The target is the insertion element IS150 protein InsJ-like helix-turn-helix domain-containing protein from Lachnospiraceae.

Target sequence: MSRKSKIDAVKKVEIVEQYLNGELSQKGAAKMCGVNKRSVQDWIRIYKTDGPESLLSPKTNKRYSKELKLQAVHAYLSGEGSLDEICVKFGIRQHSQLSSWIKAYNEGKN

Starting antibody Fv, with VH and VL each numbered sequentially: VH: QVQLQESGPGLVKPSQTLSLTCSFSGFSFSTNVLGVGWIRQPSGKGLEWLAHILLFGYTFYNPSLKSRLTISKDTSKNQVSLKITSVTAADTAVYFCAHDGDNYNVLDYWGQGTLVTVSS VL: DIQMTQSTSSLSASVGDRVTITCRASQSIDDELNWYQQKPGKAVKLLIYYADNLQSGVPSRFSGSGSGTDYTLTISSLQQEDFATYFCQQALGMRFTFGQGTKLEIK

Modelled complex:
């Protein structure tokens, strides 16, 4: 059965490039693709950091610096946003990654 | 947090090439800098966007200045450079670099700016 | 080529006032609009992104609103540190253009 992730990877690249060229807004892209705006924002973030190949072949092992991890954990613990909001702000691909960093921090690791 | 600092020659003669460097710290270039833009402001005037480079390496230029601009990056040094060829007095301005660390095409952190005067 | 117009170049106000600064785009930009604050000798500061989102660390007295071509920055109770120049910037694509700026001066 279909999910939001059924959008063809080549189409995702085309949409992001139209956005960056000023041909399409984030809201316009979301409407065109039948996805929420957060999905479009995730595509834009991945494209800007890792290029169009990363949308065509999603990575499973993105590396995050120690400094970024600590800043994300501090932002969450300081009440600056939900797990989801912090992941968007810091370019973290999965909530479970941030959750694991918070757990490690609270246990005195790193 | 992310901090940016522009450096440049201060004074440049007409027809020369202006070279600017943006150095940043606080986070590594590879993990939370999605791009860097250059903006300038002539004295008492508004802001003019010049160029942008994405972490991936794609570049964008103000079309009115594109033939004179070159933006490049050195990720090992956390630096982005801008060159402007064939300068004139119209290029006298404060030059800012700014960080694009968000998926909204926002310039969320700026340097304090560096003044460049083009004078004979 | 999207032009951004801030029709008011200078605005006088007193501490405690509610201040509204406007910005108009030459075509619809669908909320792809940011607001910045500039003080002499200081780095430019992002206040509002995507029309109405408050940047982390910016006081809640700042807010953004608008849609389509017409956007507004509001300061609900002006403080001494808010006297500055304010710029809007369209972000529809990677060809940024800025409004001319509105200088907010002490009355």
């Amino acid at each position: 059965m279909s999910r939001k992730s059924k959008i063809d990877a080549v189409k995702k690249v085309e949409i992001v490039e139209q956005y960056l060229n000023g041909e399409l807004s984030q809201k316009g892209a979301a409407k065109m693709c039948g996805v929420n705006k957060r999905s479009v924002q995730d595509w834009i973030r991945i494209y800007k950091t890792d290029g169009p190949e990363s949308l065509l072949s999603p990575k499973t092992n993105k590396r995050y610096s120690k400094e970024l991890k600590l800043q994300a954990v501090h932002a969450y613990l300081s009440g600056e946003g939900s797990l989801d909001e912090i992941c968007v702000k810091f370019g973290i691909r999965q909530h479970s990654q941030l959750s694991s960093w918070i757990k490690a921090y609270n246990e005195g690791k790193n | 947090q992310v901090q940016l600092q522009e450096s440049g020659p201060g004074l440049v003669k007409p027809s020369q090439t202006l070279s600017l460097t943006c150095s940043f710290s606080g986070f590594s270039f590879s993990t939370n800098v999605l791009g860097v833009g250059w903006i300038r402001q002539p004295s008492g005037k508004g802001l003019e966007w010049l160029a942008h480079i994405l972490l991936f390496g794609y570049t964008f230029y103000n079309p009115s200045l594109k033939s004179r601009l070159t933006i490049s990056k050195d990720t090992s040094k956390n630096q982005v450079s801008l060159k402007i060829t064939s300068v004139t007095a119209a290029d006298t301005a404060v030059y800012f670099c700014a960080h694009d660390g968000d998926n909204y095409n926002v310039l969320d952190y700026w340097g304090q700016g560096t003044l460049v005067t083009v004078s004979s | 080529d999207i032009q951004m117009t801030q029709s008011t170049s200078s605005l006088s106000a007193s501490v405690g006032d509610r201040v509204t600064i406007t910005c108009r785009a030459s075509q619809s930009i669908d909320d792809e609009l940011n607001w910045y604050q500039q003080k002499p000798g200081k780095a430019v500061k992002l206040l509002i992104y995507y029309a109405d989102n408050l940047q982390s660390g910016v006081p809640s007295r700042f807010s953004g609103s608008g849609s389509g071509t017409d956007y507004t920055l509001t300061i609900s109770s002006l403080q001494q540190e808010d006297f500055a120049t304010y710029f809007c910037q369209q972000a529809l694509g990677m060809r940024f253009t800025f409004g001319q700026g509105t200088k907010l001066e002490i009355k």

All structures and binding effects described here come from computation, not measurement.

The first variant is VH Asp100Glu, in CDR-H3, where the aspartate forms a salt bridge with target Lys48. The substitution is expected to lower affinity sharply, so the starting design remains the current lead. The variant has no reliable pose. Since the charge is unchanged, the extra methylene may be hard to accommodate in the loop as it stands.

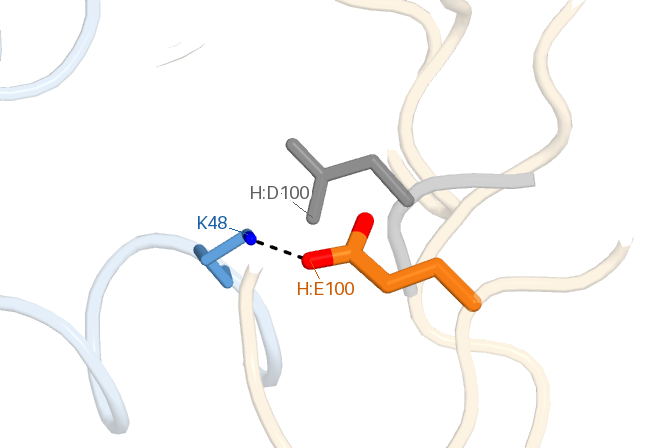
VH Asp100Glu beside target Lys48, with the old side chain gray, the new one orange and the target blue. Each close-up shows one of several predicted models, with close polar atoms joined by dashes; the text counts only contacts that most of the models share.

Next, VH Gly101Asp is paired with VL Glu32Arg. The glycine has no stable contact, while the glutamate hydrogen-bonds to target Tyr19 and the Gln26 backbone and rests against Ser25. This variant is predicted to engage the target far less tightly than the current lead, and its placement is uncertain. Reversing the charge at VL 32 could disrupt those bonds, but replacing a flexible glycine could also strain CDR-H3.

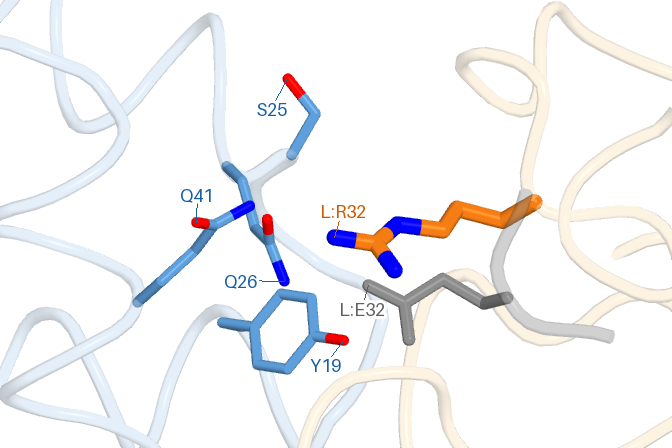
VL Glu32Arg with target Tyr19, Ser25, Gln26 and Gln41.

VL Glu32Asp shortens that same CDR-L1 partner of target Tyr19, Ser25 and Gln26. It leaves the Fv a weaker predicted binder. Aspartate only grazes the three residues, and a new backbone hydrogen bond between VL Gly93 and target Tyr19 does not compensate. Charge alone appears insufficient without glutamate's reach.

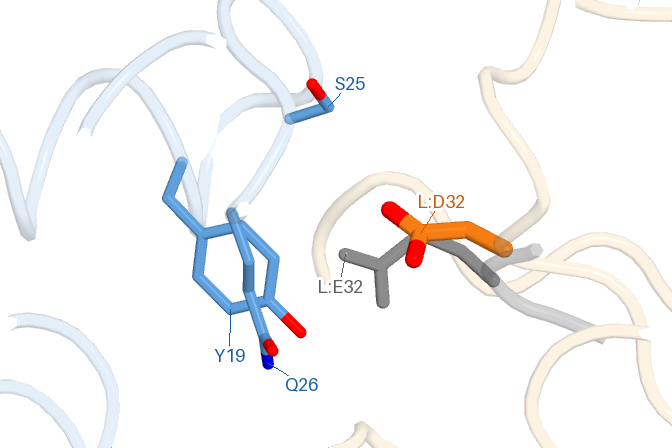
VL Glu32Asp with target Tyr19, Ser25 and Gln26.

VH Leu54Arg and VH Phe56Trp both alter CDR-H2, where the leucine lies against target Lys48 and the phenylalanine covers target Asp50, Gly51 and Pro52. Against the current lead, this variant is predicted to be much the weaker binder. No dependable complex emerges. Repulsion between arginine and lysine is plausible, as is crowding by the larger ring, but the two cannot be separated.

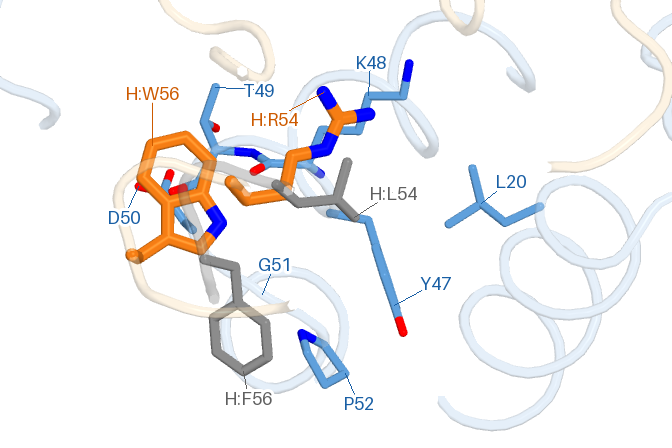
VH Leu54Arg and Phe56Trp laid onto the earlier pose, near target Leu20 and Tyr47 through Pro52.

VH Val33Ser changes a CDR-H1 residue with no lasting target contact. In a word, the computed effect is neutral, and the current lead stays. The pose shifts and serine brushes target Thr49, which suggests that this side chain contributes little.

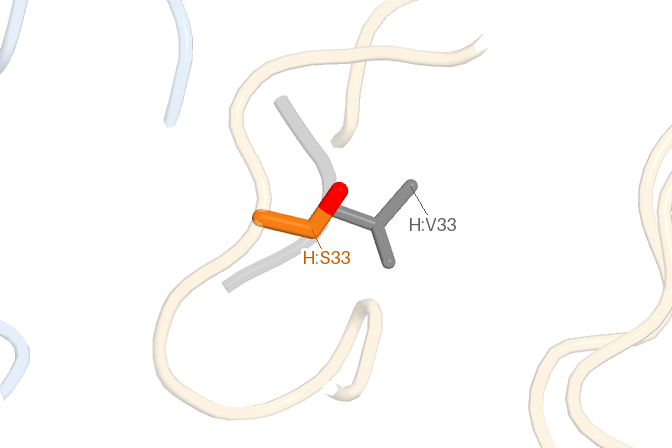
VH Val33Ser, with no target residue close enough to draw.

VH Asp100Gln removes the charge from the salt bridge to target Lys48. The resulting Fv is modelled as about as tight a binder as the current lead and is not carried forward. Glutamine hydrogen-bonds to the lysine and lies against it, while the pose shifts and VH Tyr58 loses contact with target Tyr47. A neutral polar partner can apparently stand in for the acid.

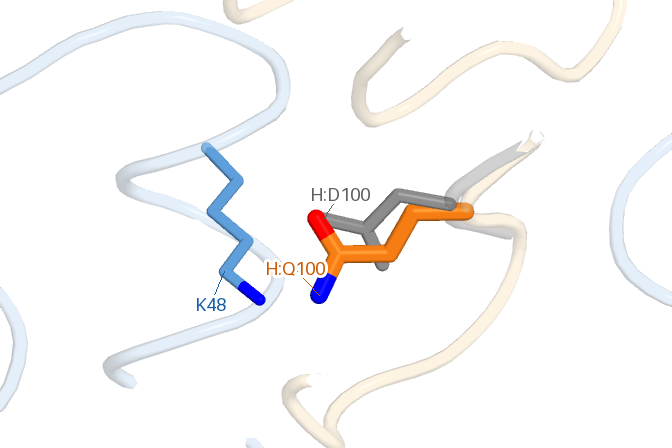
VH Asp100Gln beside target Lys48, with the old binder laid onto the new pose.

VL Asp30Ile comes with VL Gly93Leu. The aspartate hydrogen-bonds to target Ser25 and forms a salt bridge with Lys27, while the glycine skims target Tyr19 through Gly22. Together the substitutions are expected to reduce affinity greatly, and no trustworthy pose results. Isoleucine cannot make those polar bonds and leucine may lack room, so either could be responsible.

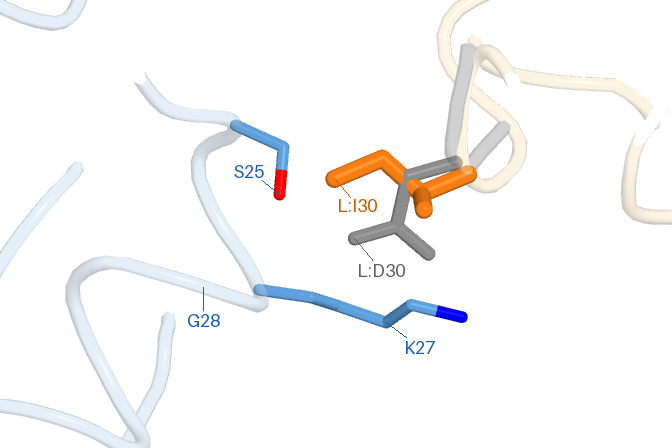
VL Asp30Ile laid onto the earlier pose, with target Ser25, Lys27 and Gly28.

VH Phe56Tyr adds a hydroxyl to the ring over target Asp50 through Pro52, and VL Gly93Asn adds a side chain beside target Tyr19 through Gly22. The Fv bearing both is predicted to hold the target far less tightly than the current lead. Its contacts cannot be assigned. Both replacements of VL Gly93 accompany large losses, hinting at a need for glycine, although neither is tested alone.

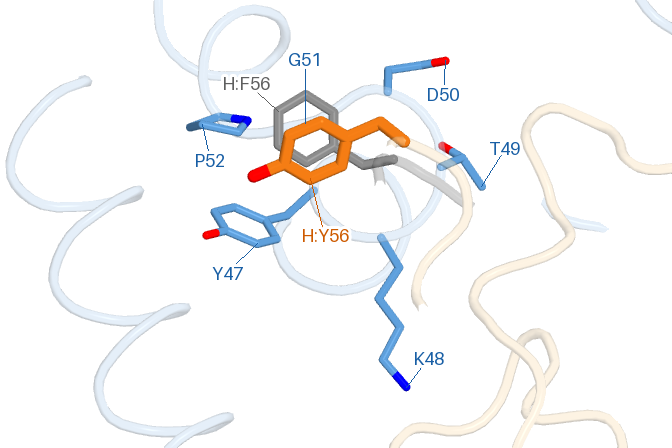
VH Phe56Tyr laid onto the earlier pose, with target Tyr47 through Pro52.

VL Tyr50Lys replaces a ring lying against target Gln26 and Lys37, alongside VL Leu92Val, which shortens a contact with target Gly22 and Ser25. The pair leaves a weaker predicted binder with no well-defined pose. A positive charge near target Lys37, or valine's shorter reach, might account for this.

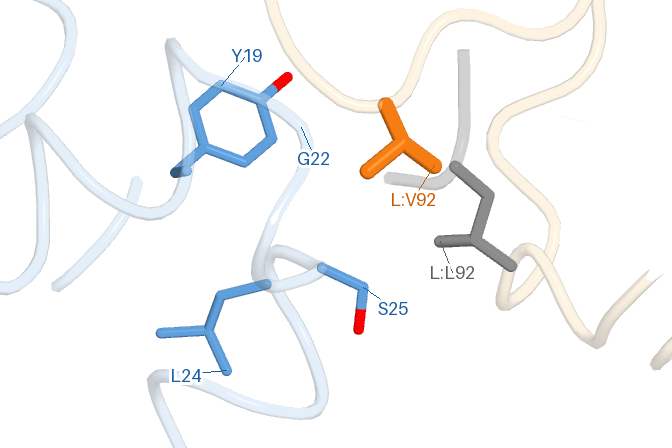
VL Leu92Val with target Tyr19, Gly22, Leu24 and Ser25.

VH Val33Ser now appears with VH Tyr58Gly. The valine has no persistent contact, and the tyrosine leans on target Tyr47. This variant is predicted to be the stronger binder and becomes the current lead, carrying both substitutions forward. Serine lightly touches target Thr49 and Val88, glycine makes no stable contact, and VL Tyr50 gains contact with target Lys27. Because Val33Ser alone is neutral, removing the tyrosine probably matters, by itself or in combination. The contacts do not readily explain why.

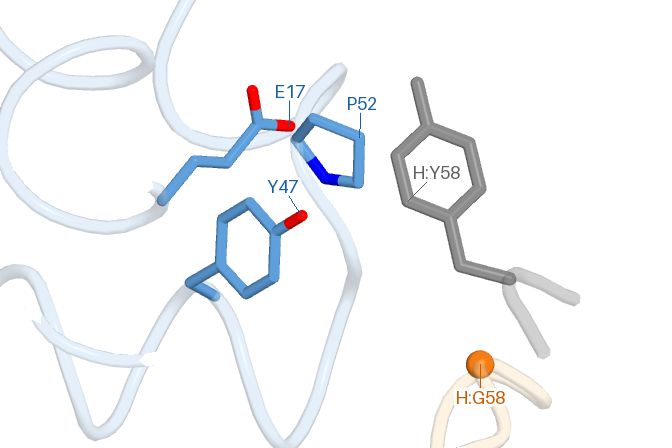
VH Tyr58Gly with target Glu17, Tyr47 and Pro52.

VH Tyr104Pro replaces a CDR-H3 residue that rests on target Gln41 and hydrogen-bonds to it. The prediction, in a word, is better, and this becomes the current lead. In a shifted pose, proline sits against target Gln41, Ile44 and Arg45, and VH Asp102 gains a backbone hydrogen bond to that arginine. Target Lys27 gains a salt bridge with VL Asp30 and contact with VL Asp31 but loses VL Tyr50, while VH Asn103 gives up contacts with target Gln26 and Gln41. Proline may restrain the loop in a shape that suits the target helix.

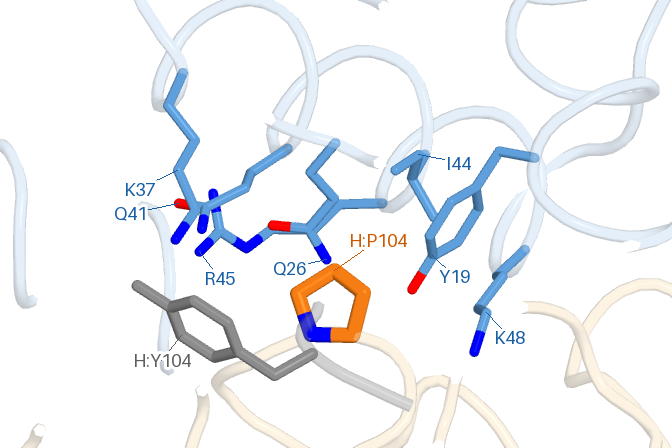
VH Tyr104Pro with nearby target residues, including Gln41, Ile44 and Arg45.

VH Asp100Glu is tried on this background, where the aspartate still pairs with target Lys48. The result is modelled as a tighter binder and becomes the current lead. Glutamate keeps the salt bridge and also packs against the lysine, although VH Pro104 loses target Gln41 and VL Gly93 loses a backbone bond to target Tyr19. The same substitution is strongly unfavorable in the starting design, so the intervening changes presumably make room for the longer side chain.

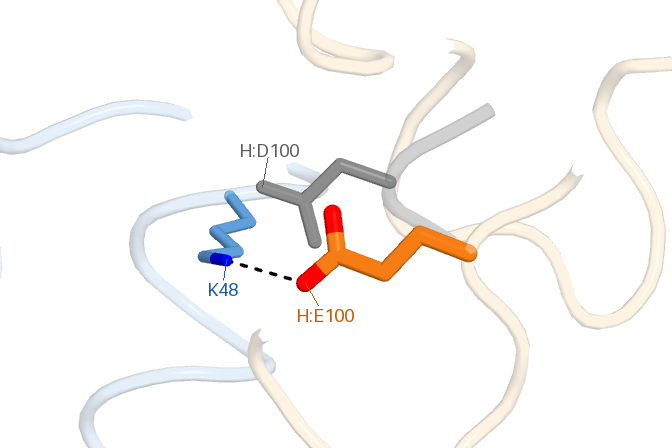
VH Asp100Glu beside target Lys48.

VH Ser33Val is combined with VH Leu55Phe. The serine grazes target Thr49, while the leucine rests on it and shares a backbone hydrogen bond with target Lys48. The pair is expected to leave affinity about intact, and the current lead stays. The pose shifts but both positions keep their contacts, consistent with a backbone bond that either side chain can support.

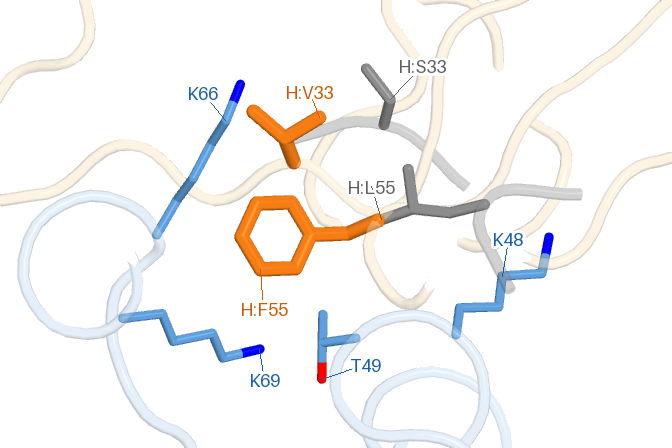
VH Leu55Phe and Ser33Val with target Lys48, Thr49, Lys66 and Lys69.

VH Thr31Pro alters a CDR-H1 residue with no regular partner on the target. The variant is computed to bind about as tightly as the current lead and is not kept. Proline finds no partner either, so the position probably lies outside the working interface.

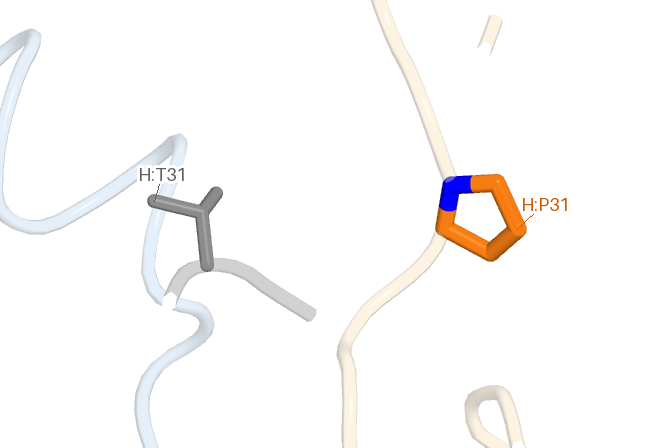
VH Thr31Pro, with the old binder laid onto the new pose and no target residue close enough to draw.

VH Glu100Trp replaces the acid that lies against target Lys48 and pairs with its charge. It leaves a far weaker predicted binder, which cannot be placed with confidence. Tryptophan is probably too bulky here, since the earlier glutamine variant tolerates losing the charge.

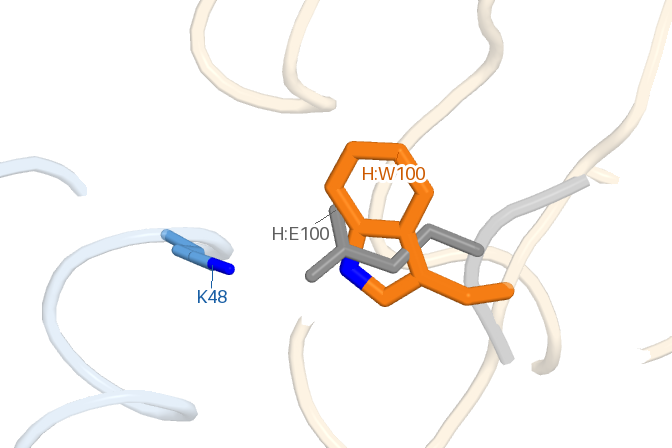
VH Glu100Trp beside target Lys48.

The best design overall carries VH Val33Ser, Tyr58Gly, Asp100Glu and Tyr104Pro, with VL unchanged. It is predicted to bind far better than the start, through a confidently modelled interface.

Final sequence: VH: QVQLQESGPGLVKPSQTLSLTCSFSGFSFSTNSLGVGWIRQPSGKGLEWLAHILLFGGTFYNPSLKSRLTISKDTSKNQVSLKITSVTAADTAVYFCAHEGDNPNVLDYWGQGTLVTVSS VL: DIQMTQSTSSLSASVGDRVTITCRASQSIDDELNWYQQKPGKAVKLLIYYADNLQSGVPSRFSGSGSGTDYTLTISSLQQEDFATYFCQQALGMRFTFGQGTKLEIK

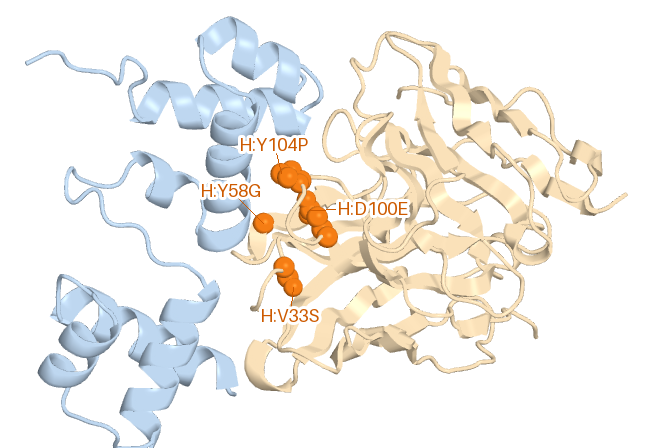
The final complex, with the target pale blue, the binder pale orange and side chains that differ from the start as orange spheres.

The predictions favor a binder that surrounds target Lys48. VH Glu100 and Asn105 supply polar partners, VH Leu34, Leu54 and Phe56 supply hydrophobic packing, and VH 55 and 56 bond to its backbone. Nearby, they favor proline at VH 104 against target Ile44, with VH Asp102 pairing with target Arg45. Glutamate is preferred at VH 100 only on the background carrying the other three substitutions.

On the VL side, the favored design places acids at 30 and 31 beside target Lys27 and a full-length glutamate at 32 to reach the target's Gln26 backbone. VL Tyr50 meets target Gln26, VL Leu92 covers target Gly22 and Ser25, and hydrophobic VL Met94 and VH Phe60 flank target Leu20.

VH 31, 33 and 55 appear to tolerate the changes tried, and VH 58 needs no aromatic ring. The predictions argue against a bulky ring at VH 100 or a shorter acid at VL 32. More tentatively, because the evidence comes from paired substitutions, they discourage positive charges at VH 54, VL 32 and VL 50, removing the acid at VL 30, enlarging VH Phe56, and adding a side chain at VL Gly93.